# Interface swaps in a minibinder against ribosomal protein uS3

The target was bacterial small ribosomal subunit protein uS3.

Target sequence: MGQKLPPLAMRVGLYEPWRSRWFAKKKLFSKFLVEDQKIRKHIMENYRFAQVSRVDIERTHNQLTVIVYTARPALLIGKRGQQIERLQSEIQEMTDMEVQAPRIIEIEKPELDARLVAEAIKEQLLRRANHRRVMKRAAQATMDAGAKGIKIQIKGRIGGADMSRKEILIRGRVPLATLRSDVDYALAEAYTKYGAIGIKVWIYKGEYPLKGKGDETGAKTDTA

Starting binder: GDWDPDNYYFRVVIDGLPSEEAADAYLERLLAALIEIIAEILEYDPDIEPVLVRDEYRDGRPILEVESNNEEVVRRFERYVRQ

Structure prediction before any mutation:
Amino acid sequence: MGQKLPPLAMRVGLYEPWRSRWFAKKKLFSKFLVEDQKIRKHIMENYRFAQVSRVDIERTHNQLTVIVYTARPALLIGKRGQQIERLQSEIQEMTDMEVQAPRIIEIEKPELDARLVAEAIKEQLLRRANHRRVMKRAAQATMDAGAKGIKIQIKGRIGGADMSRKEILIRGRVPLATLRSDVDYALAEAYTKYGAIGIKVWIYKGEYPLKGKGDETGAKTDTA
Amino acid sequence: GDWDPDNYYFRVVIDGLPSEEAADAYLERLLAALIEIIAEILEYDPDIEPVLVRDEYRDGRPILEVESNNEEVVRRFERYVRQ
Repeated sequence: MGQKLPPLAMRVGLYEPWRSRWFAKKKLFSKFLVEDQKIRKHIMENYRFAQVSRVDIERTHNQLTVIVYTARPALLIGKRGQQIERLQSEIQEMTDMEVQAPRIIEIEKPELDARLVAEAIKEQLLRRANHRRVMKRAAQATMDAGAKGIKIQIKGRIGGADMSRKEILIRGRVPLATLRSDVDYALAEAYTKYGAIGIKVWIYKGEYPLKGKGDETGAKTDTA
Repeated sequence: GDWDPDNYYFRVVIDGLPSEEAADAYLERLLAALIEIIAEILEYDPDIEPVLVRDEYRDGRPILEVESNNEEVVRRFERYVRQ
């Protein structure tokens, strides 16, 4: 799933003549959306070897910076930066903006990243691994990495079965709804000769911390 | 995989619902109830293994199956469904 563009990008520029500038802003916004999707698709499809979880795109003035979240930053950078320079050049061909050096952010615990877990499950299902075993192992790895809970759902003709079915694995605590929950979600699709298998992963990492309210004992006054 | 002989199972054929939308809504409520049951039991048994749920149609009828290593998860879920 792509990320929504920041609302700030929709509030640019008030230079009139009121109709012409307004229309140009709207048209430029649409252009950027298309470019963003092309860039994300390119990176997610061609850089799977680096286990890319997410691609963020920042645009300021005439500059575009891509931020790539990866479990394997060394592979994305390459020897002496060859790979990342190639990536920068590839992105430059997709836009008229000046592409900056991509920023690389390492994912320290891939087992807590819903996108990477979903993609790993997908790859194993495409290799016809036993779906029950795959789900159990993925859940165990995520819980071992410190998750509070995980929910995995696969739906489709699992193992080539005649009928589509839904299989769900739940481990640990999974919140039903809360604004403060740190829940990571991803959807992947495995295209088999029997049709598509959908893979959804929810990883509950805990609640976002709140600043302390009221005093604790004096031993903890120096935490924030 | 195969059924684990040490695990507990609950299986029900869900019948008599007026539409697929109603069946989907009911199954979502069942799943929410299961999540709450797991959360309650986790407070005193942190070693619950993954709970597995299968939801499929057979001969035009929805079948729901729940599997757990924890008897109380399955028993509480069965009571919820039968009420």

All structures and binding changes here were computed rather than measured.

## E36D/I38M/D55N/Y57E

In the starting binder's first helix, Glu36 lay against target Leu176 and Ile38 against target Ile170. On its second strand, Asp55 made a backbone hydrogen bond and a salt bridge with target Lys166, while Tyr57 grazed target Met163. Together, the swaps left the binder likely far looser, so the start remained the working design. No reliable binding mode emerged, and no single swap could be blamed.

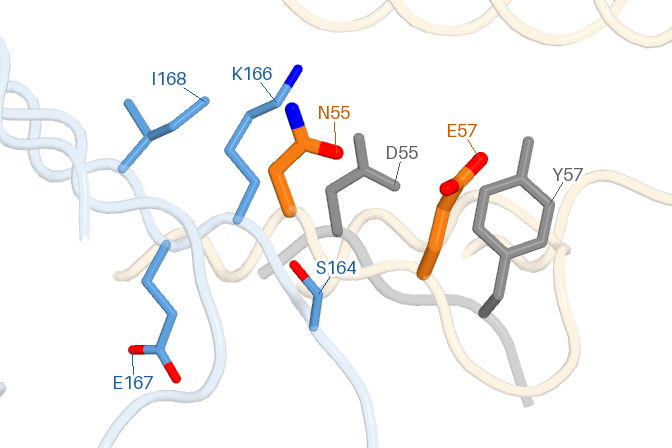
D55N and Y57E overlaid on the earlier pose near target Ser164, Lys166, Glu167 and Ile168, with old side chains gray, new ones orange and target residues blue. Here and below, any dashes link polar atoms that lie close in one sampled model; a bond that most other predictions lack is treated as absent in the text.

## A32E

Binder Ala32, in the first helix, rested against target Leu176. With A32E adopted, the target was predicted to be held more tightly, and this became the working design. Glu32 kept the contact. Its longer chain may have covered more of the leucine, and its charge may have suited this basic target, though no new salt bridge appeared.

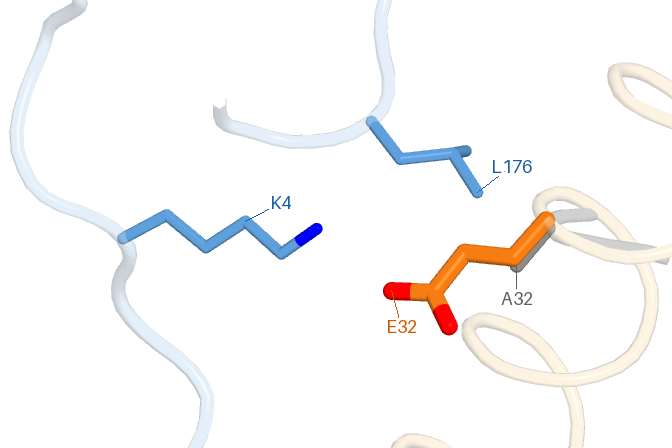
A32E with target Lys4 and Leu176.

## R58D

Arg58, on the binder's second strand, had no consistent contact with the target. Here R58D lowered predicted binding and was set aside. Aspartate found no steady partner either, so the contacts did not explain the loss.

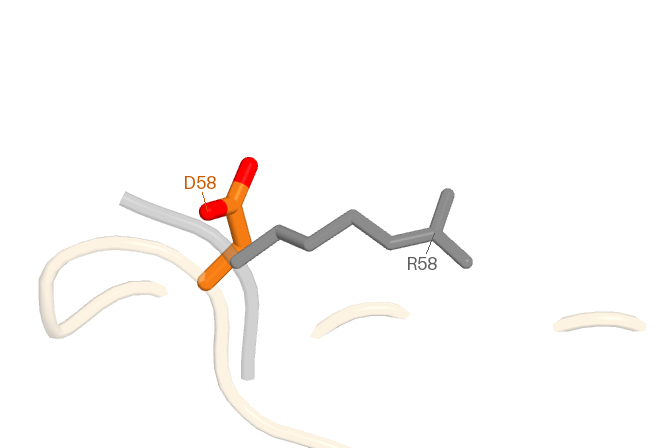
R58D, with no target residue near enough to draw.

## R54K

Binder Arg54, on the same strand, formed a salt bridge with target Glu167 and lay against target Arg165 despite their like charges. R54K likely made the binder looser than the working design and was dropped. Lys54 stayed beside the arginine but lost the glutamate. The shorter side chain apparently kept the repulsion without the compensating attraction.

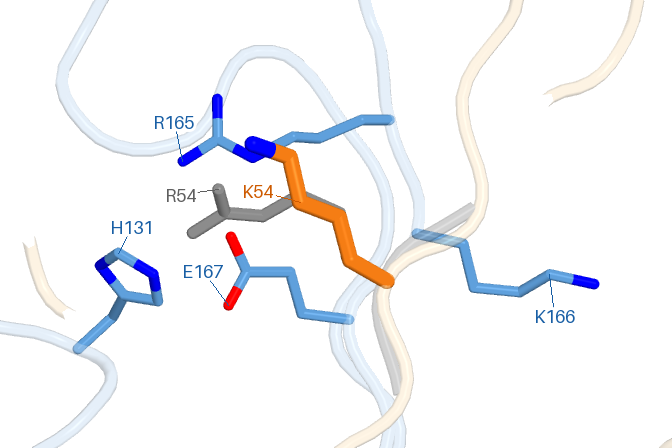
R54K with target His131, Arg165, Lys166 and Glu167.

## E28L/E32K/A39S/E67K

In the binder's helix, Glu28 had no regular partner, Glu32 touched target Leu176 and Ala39 brushed target Arg173. Glu67, on the third strand, formed a salt bridge with target Arg132. The prediction was a much looser binder, and none of the swaps was kept. The design could not be placed with confidence. Turning two acids into lysines against a basic surface was a plausible cause, although neither change was tested alone.

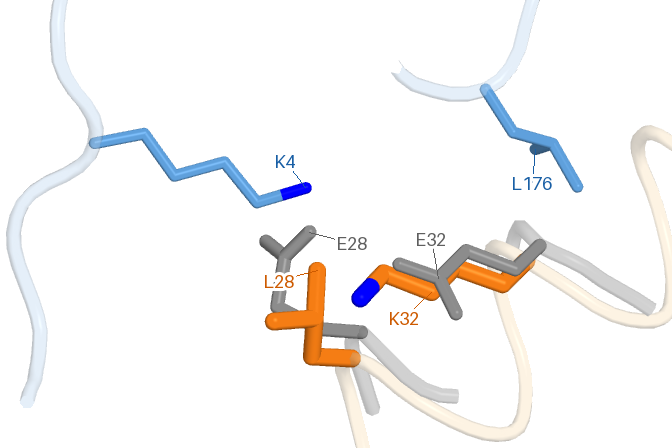
E32K and E28L overlaid on the earlier pose, with target Lys4 and Leu176.

## V51Y

Val51 joined the binder's second strand to target Ile170 through a backbone hydrogen bond. Were V51Y adopted, the target would be expected to be held far more weakly, so valine stayed. The modelled complex had no dependable arrangement. A bulky ring may not have fitted where the compact, strand-favoring valine let the backbones meet.

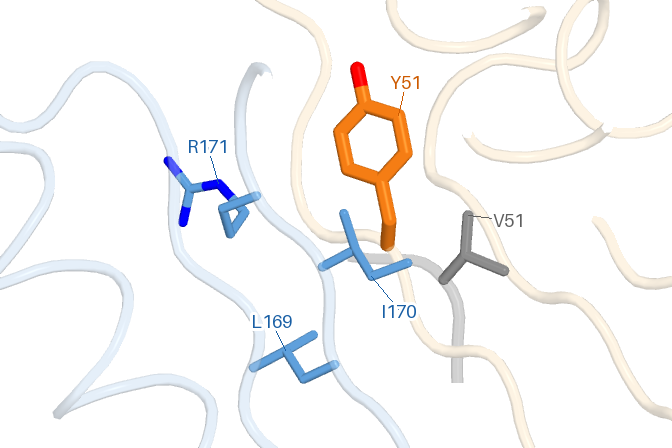
V51Y with target Leu169, Ile170 and Arg171.

## L34N

Leu34, in the binder's helix, made only glancing contact with target Ile170. Here L34N sharply lowered predicted binding and was rejected. The binder's placement became uncertain. Asparagine is polar and a poor helix former, so it may have disturbed the binder's own packing as well as the edge of a hydrophobic patch.

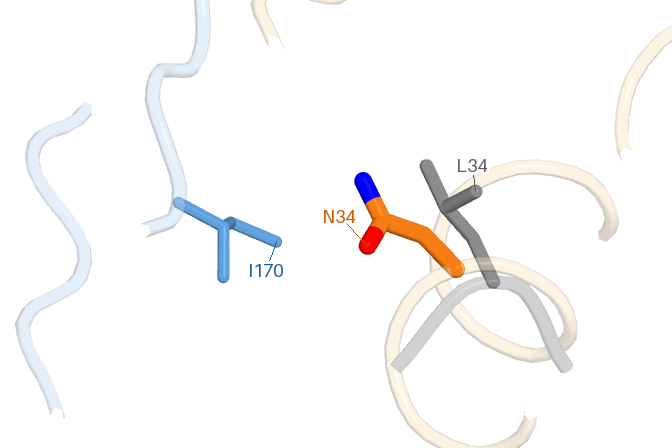
L34N with target Ile170.

## E43Y

Binder Glu43, farther along the helix, just reached target Arg173. E43Y likely made the binder looser and was not carried forward. Tyrosine held no steady contact, although binder Ala39 now settled against that arginine. Removing a negative charge near it may have cost more than this packing returned.

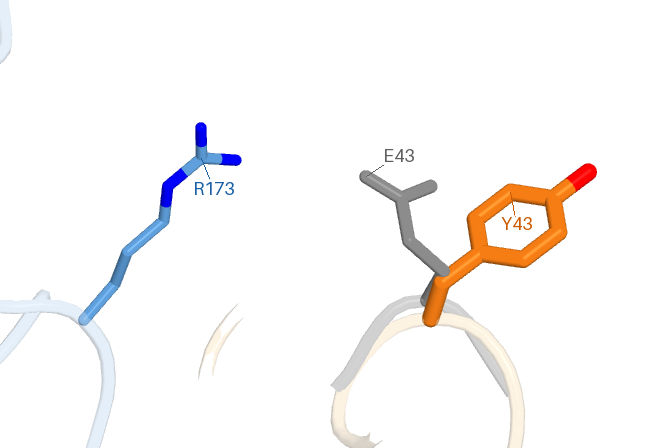
E43Y with target Arg173.

## E21F

Binder Glu21, early in the helix, had no lasting target contact. E21F came out likely on par with the working design, which was retained. Phe21 also lacked a partner. Elsewhere, binder Asp24 and Leu27 engaged target Lys166, and binder Ile35 reached target Ile170. Binder Glu32 and Glu36 left target Leu176, and binder Asp55 lost its salt bridge. These gains and losses may have cancelled.

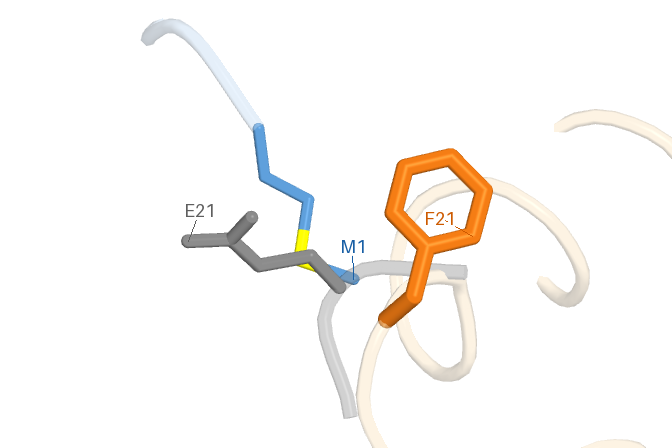
E21F with target Met1.

## D55A

On the binder's second strand, Asp55 held target Lys166 through packing, a salt bridge and a backbone hydrogen bond. With D55A in place, the target was expected to be held more tightly, and the swap joined A32E in the working design. Ala55 kept only the backbone bond, while binder Ile35 and Val53 gained packing against target Ile170 and Ile168, respectively. Aspartate is poorly suited to strands, and removing it may have let the surfaces fit well enough to outweigh the lost salt bridge.

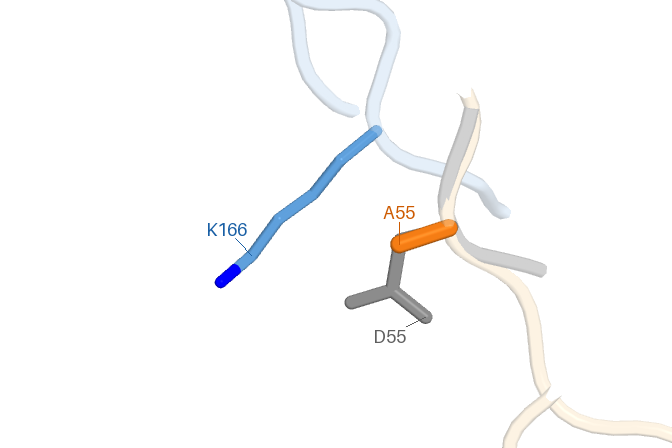
D55A with target Lys166.

## E49I

Binder Glu49, in the loop before the second strand, lightly touched target Arg171. Here E49I greatly reduced computed binding and was discarded. Isoleucine made the same marginal contact, so the contacts offered no explanation. Lost long-range attraction or an exposed hydrophobic side chain may have contributed.

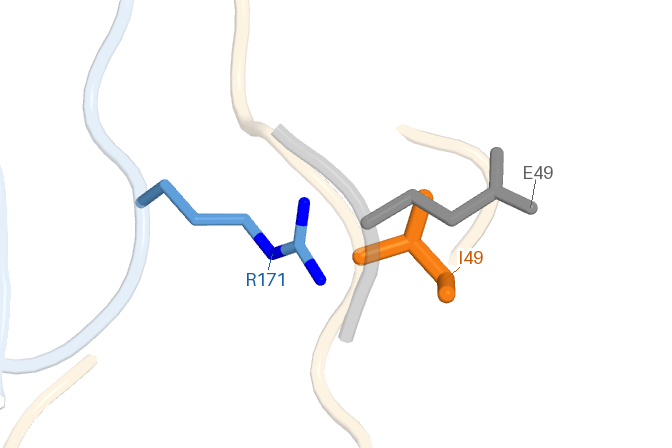
E49I with target Arg171.

## P50A

Pro50, in the same binder loop, sat against target Leu169 and Arg171. P50A likely made the binder tighter, and it entered the working design. The pose shifted, and Ala50 took over from binder Val51 the backbone hydrogen bond to target Ile170. Unlike proline, alanine has a backbone NH and more freedom to turn, which may have allowed this pairing.

Binder Leu27 and Leu31 also gained packing against target Lys166 and Ile170, respectively. Binder Asp2 moved its hydrogen bond from target Arg132 to Asn130, and binder Leu52 left target Leu169.

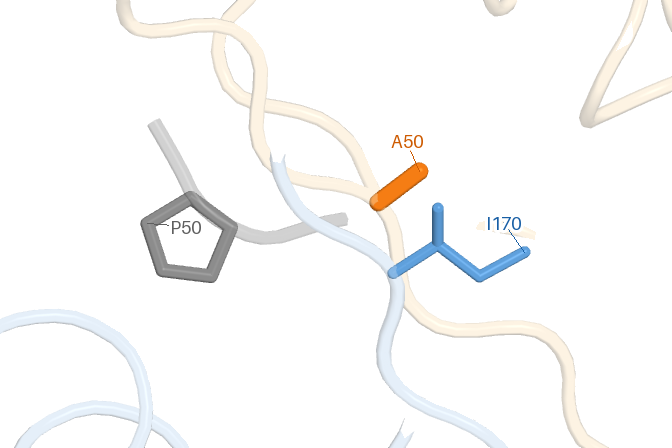
P50A with target Ile170, the old binder overlaid on the new pose.

## E36N

Glu36, in the binder's helix, leaned on target Leu176. The predicted result of E36N was binding roughly level with the working design, and it was not adopted. Asn36 only skimmed the leucine, while binder Asp24 gained a salt bridge with target Lys166. The glutamate's packing seemed to contribute little.

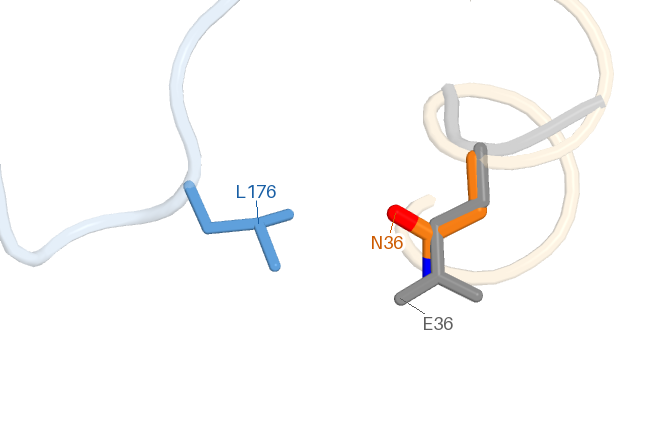
E36N with target Leu176.

## L42E

Leu42, late in the binder's helix, covered target Gly172 and Arg173. Had L42E been adopted, the predicted hold on the target would have been weaker, so leucine stayed. Glu42 touched only the glycine and formed no salt bridge with the arginine. Binder Asp2, Leu31 and Asp47 also lost their respective contacts with target Asn130, Ile170 and Arg171. This site appeared to need nonpolar packing more than a complementary charge.

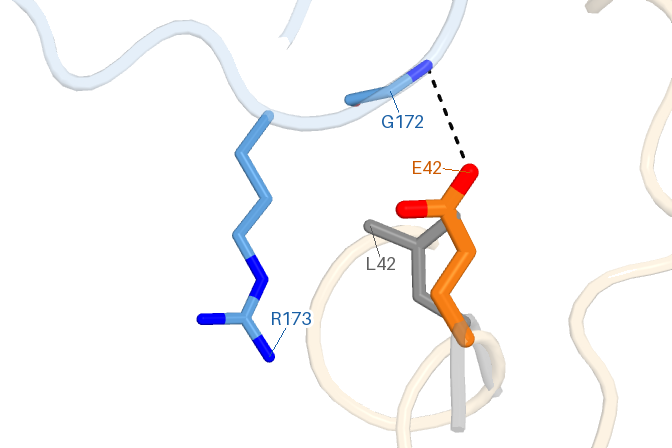
L42E with target Gly172 and Arg173.

## E36G

Binder Glu36 still lay against target Leu176 in the working design. Here E36G kept predicted binding about steady and was not taken up. Glycine made no regular target contact. Together with E36N, this suggested that the side chain at this helix position was largely dispensable.

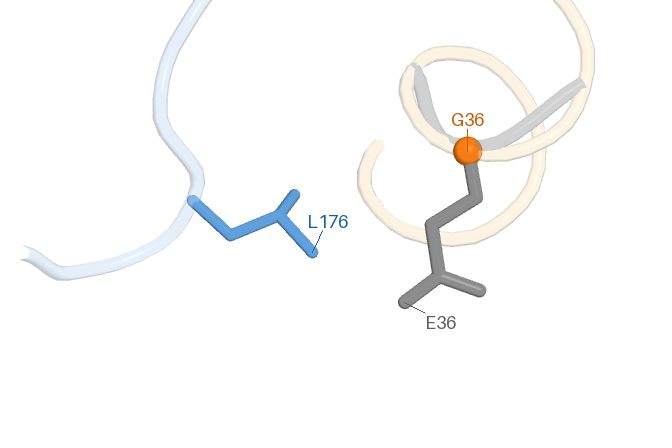
E36G with target Leu176.

## E43D/A50P/E56T/R58D

In the working design, helix residue Glu43 had no steady partner, and loop residue Ala50 bonded to the backbone of target Ile170. On the binder's strand, Glu56 grazed target Met163 and Ser164, and Arg58 grazed the same methionine. The combination likely made the binder tighter and became the working design.

The pose shifted again. Binder Asp43 formed a salt bridge with target Arg173, and the restored Pro50 returned to target Leu169 and Arg171. Binder Thr56 and Asp58 both met target Met163, with the threonine also against target Arg165. Binder Trp3, Asp24 and Ala39 gained contacts with target Arg132, Lys166 and Arg173, respectively, while binder Asp2, Leu31 and Ile35 lost theirs with target Asn130, Ile170 and Val174.

Better anchoring at both ends of the target strand may have explained the gain, but no swap could be credited alone. R58D had been unfavorable by itself, and A50P undid a favorable swap, so their effects either depended on context or were outweighed.

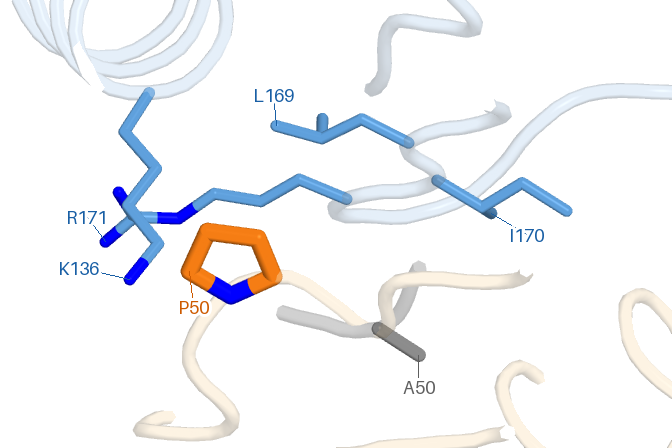
A50P with target Lys136, Leu169, Ile170 and Arg171.

## I35M

Ile35, in the binder's helix, contacted target Ile170 and Leu176. I35M likely made the binder neither tighter nor looser, and isoleucine was retained. Methionine kept target Ile170 and traded Leu176 for Val174, apparently an even exchange of hydrophobic contacts.

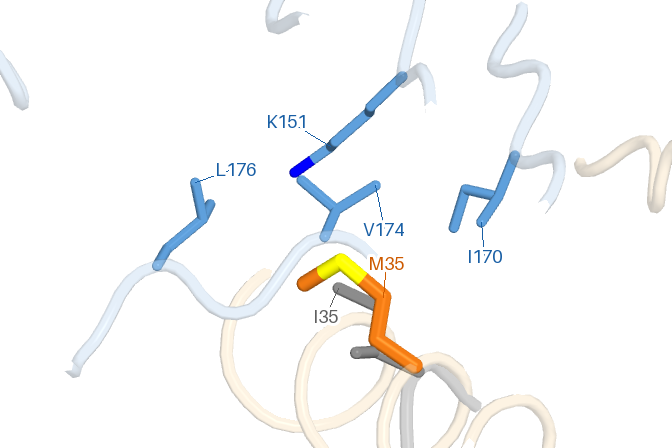
I35M with target Lys151, Ile170, Val174 and Leu176.

## Y57R

Tyr57, on the binder's second strand, only brushed target Met163. Y57R yielded a binder predicted to be far looser and was rejected. Arginine kept that faint contact. Binder Ile35 gained target Val174, but binder Trp3, Asp24 and Leu34 lost target Arg132, Lys166 and Ile170, respectively. The ring may have supported the binder's own structure, and added positive charge may have been unwelcome. The earlier design containing Y57E fitted a need for the ring but did not isolate it.

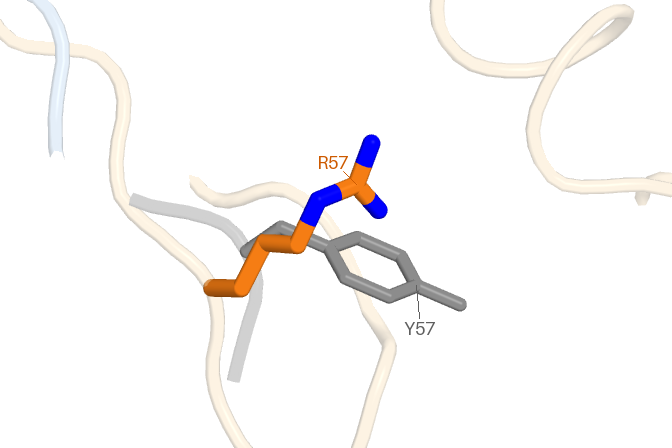
Y57R, with no target residue near enough to draw.

## A32E/E43D/D55A/E56T/R58D

The best design overall carried these five swaps. It was predicted to bind far better than the start, with a confidently modelled interface.

Final binder: GDWDPDNYYFRVVIDGLPSEEAADAYLERLLEALIEIIAEILDYDPDIEPVLVRATYDDGRPILEVESNNEEVVRRFERYVRQ

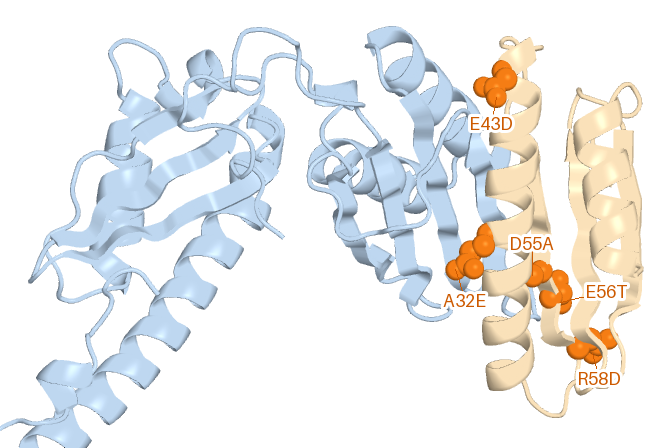
The whole final complex, with the target pale blue, the binder pale orange and side chains that differ from the start as orange spheres.

The predictions favored a binder strand paired with the target's, with binder Val51, Val53 and Ala55 bonded to the backbones of target Ile170, Ile168 and Lys166. Compact valine was preferred to tyrosine at binder position 51, and alanine to aspartate at 55. Proline and alanine at 50 each served in a different pose.

They also favored a nonpolar helix face, with binder Leu31, Leu34, Ile35 and Ile38 over target Ile168, Ile170 and Leu176, and binder Leu42 against target Gly172 and Arg173. Binder position 35 accepted methionine, position 32 did better with glutamate than alanine, and positions 21 and 36 tolerated the single swaps tried.

Around this core, the best model paired binder Asp24, Asp43 and Glu67 with target Lys166, Arg173 and Arg132, and binder Arg54 with target Glu167. The predictions argued against lysine at 54, polar residues at 34 or 42, and probably added positive charge. They also favored keeping binder Glu49 and Tyr57, whose replacements were costly despite how little they touched the target.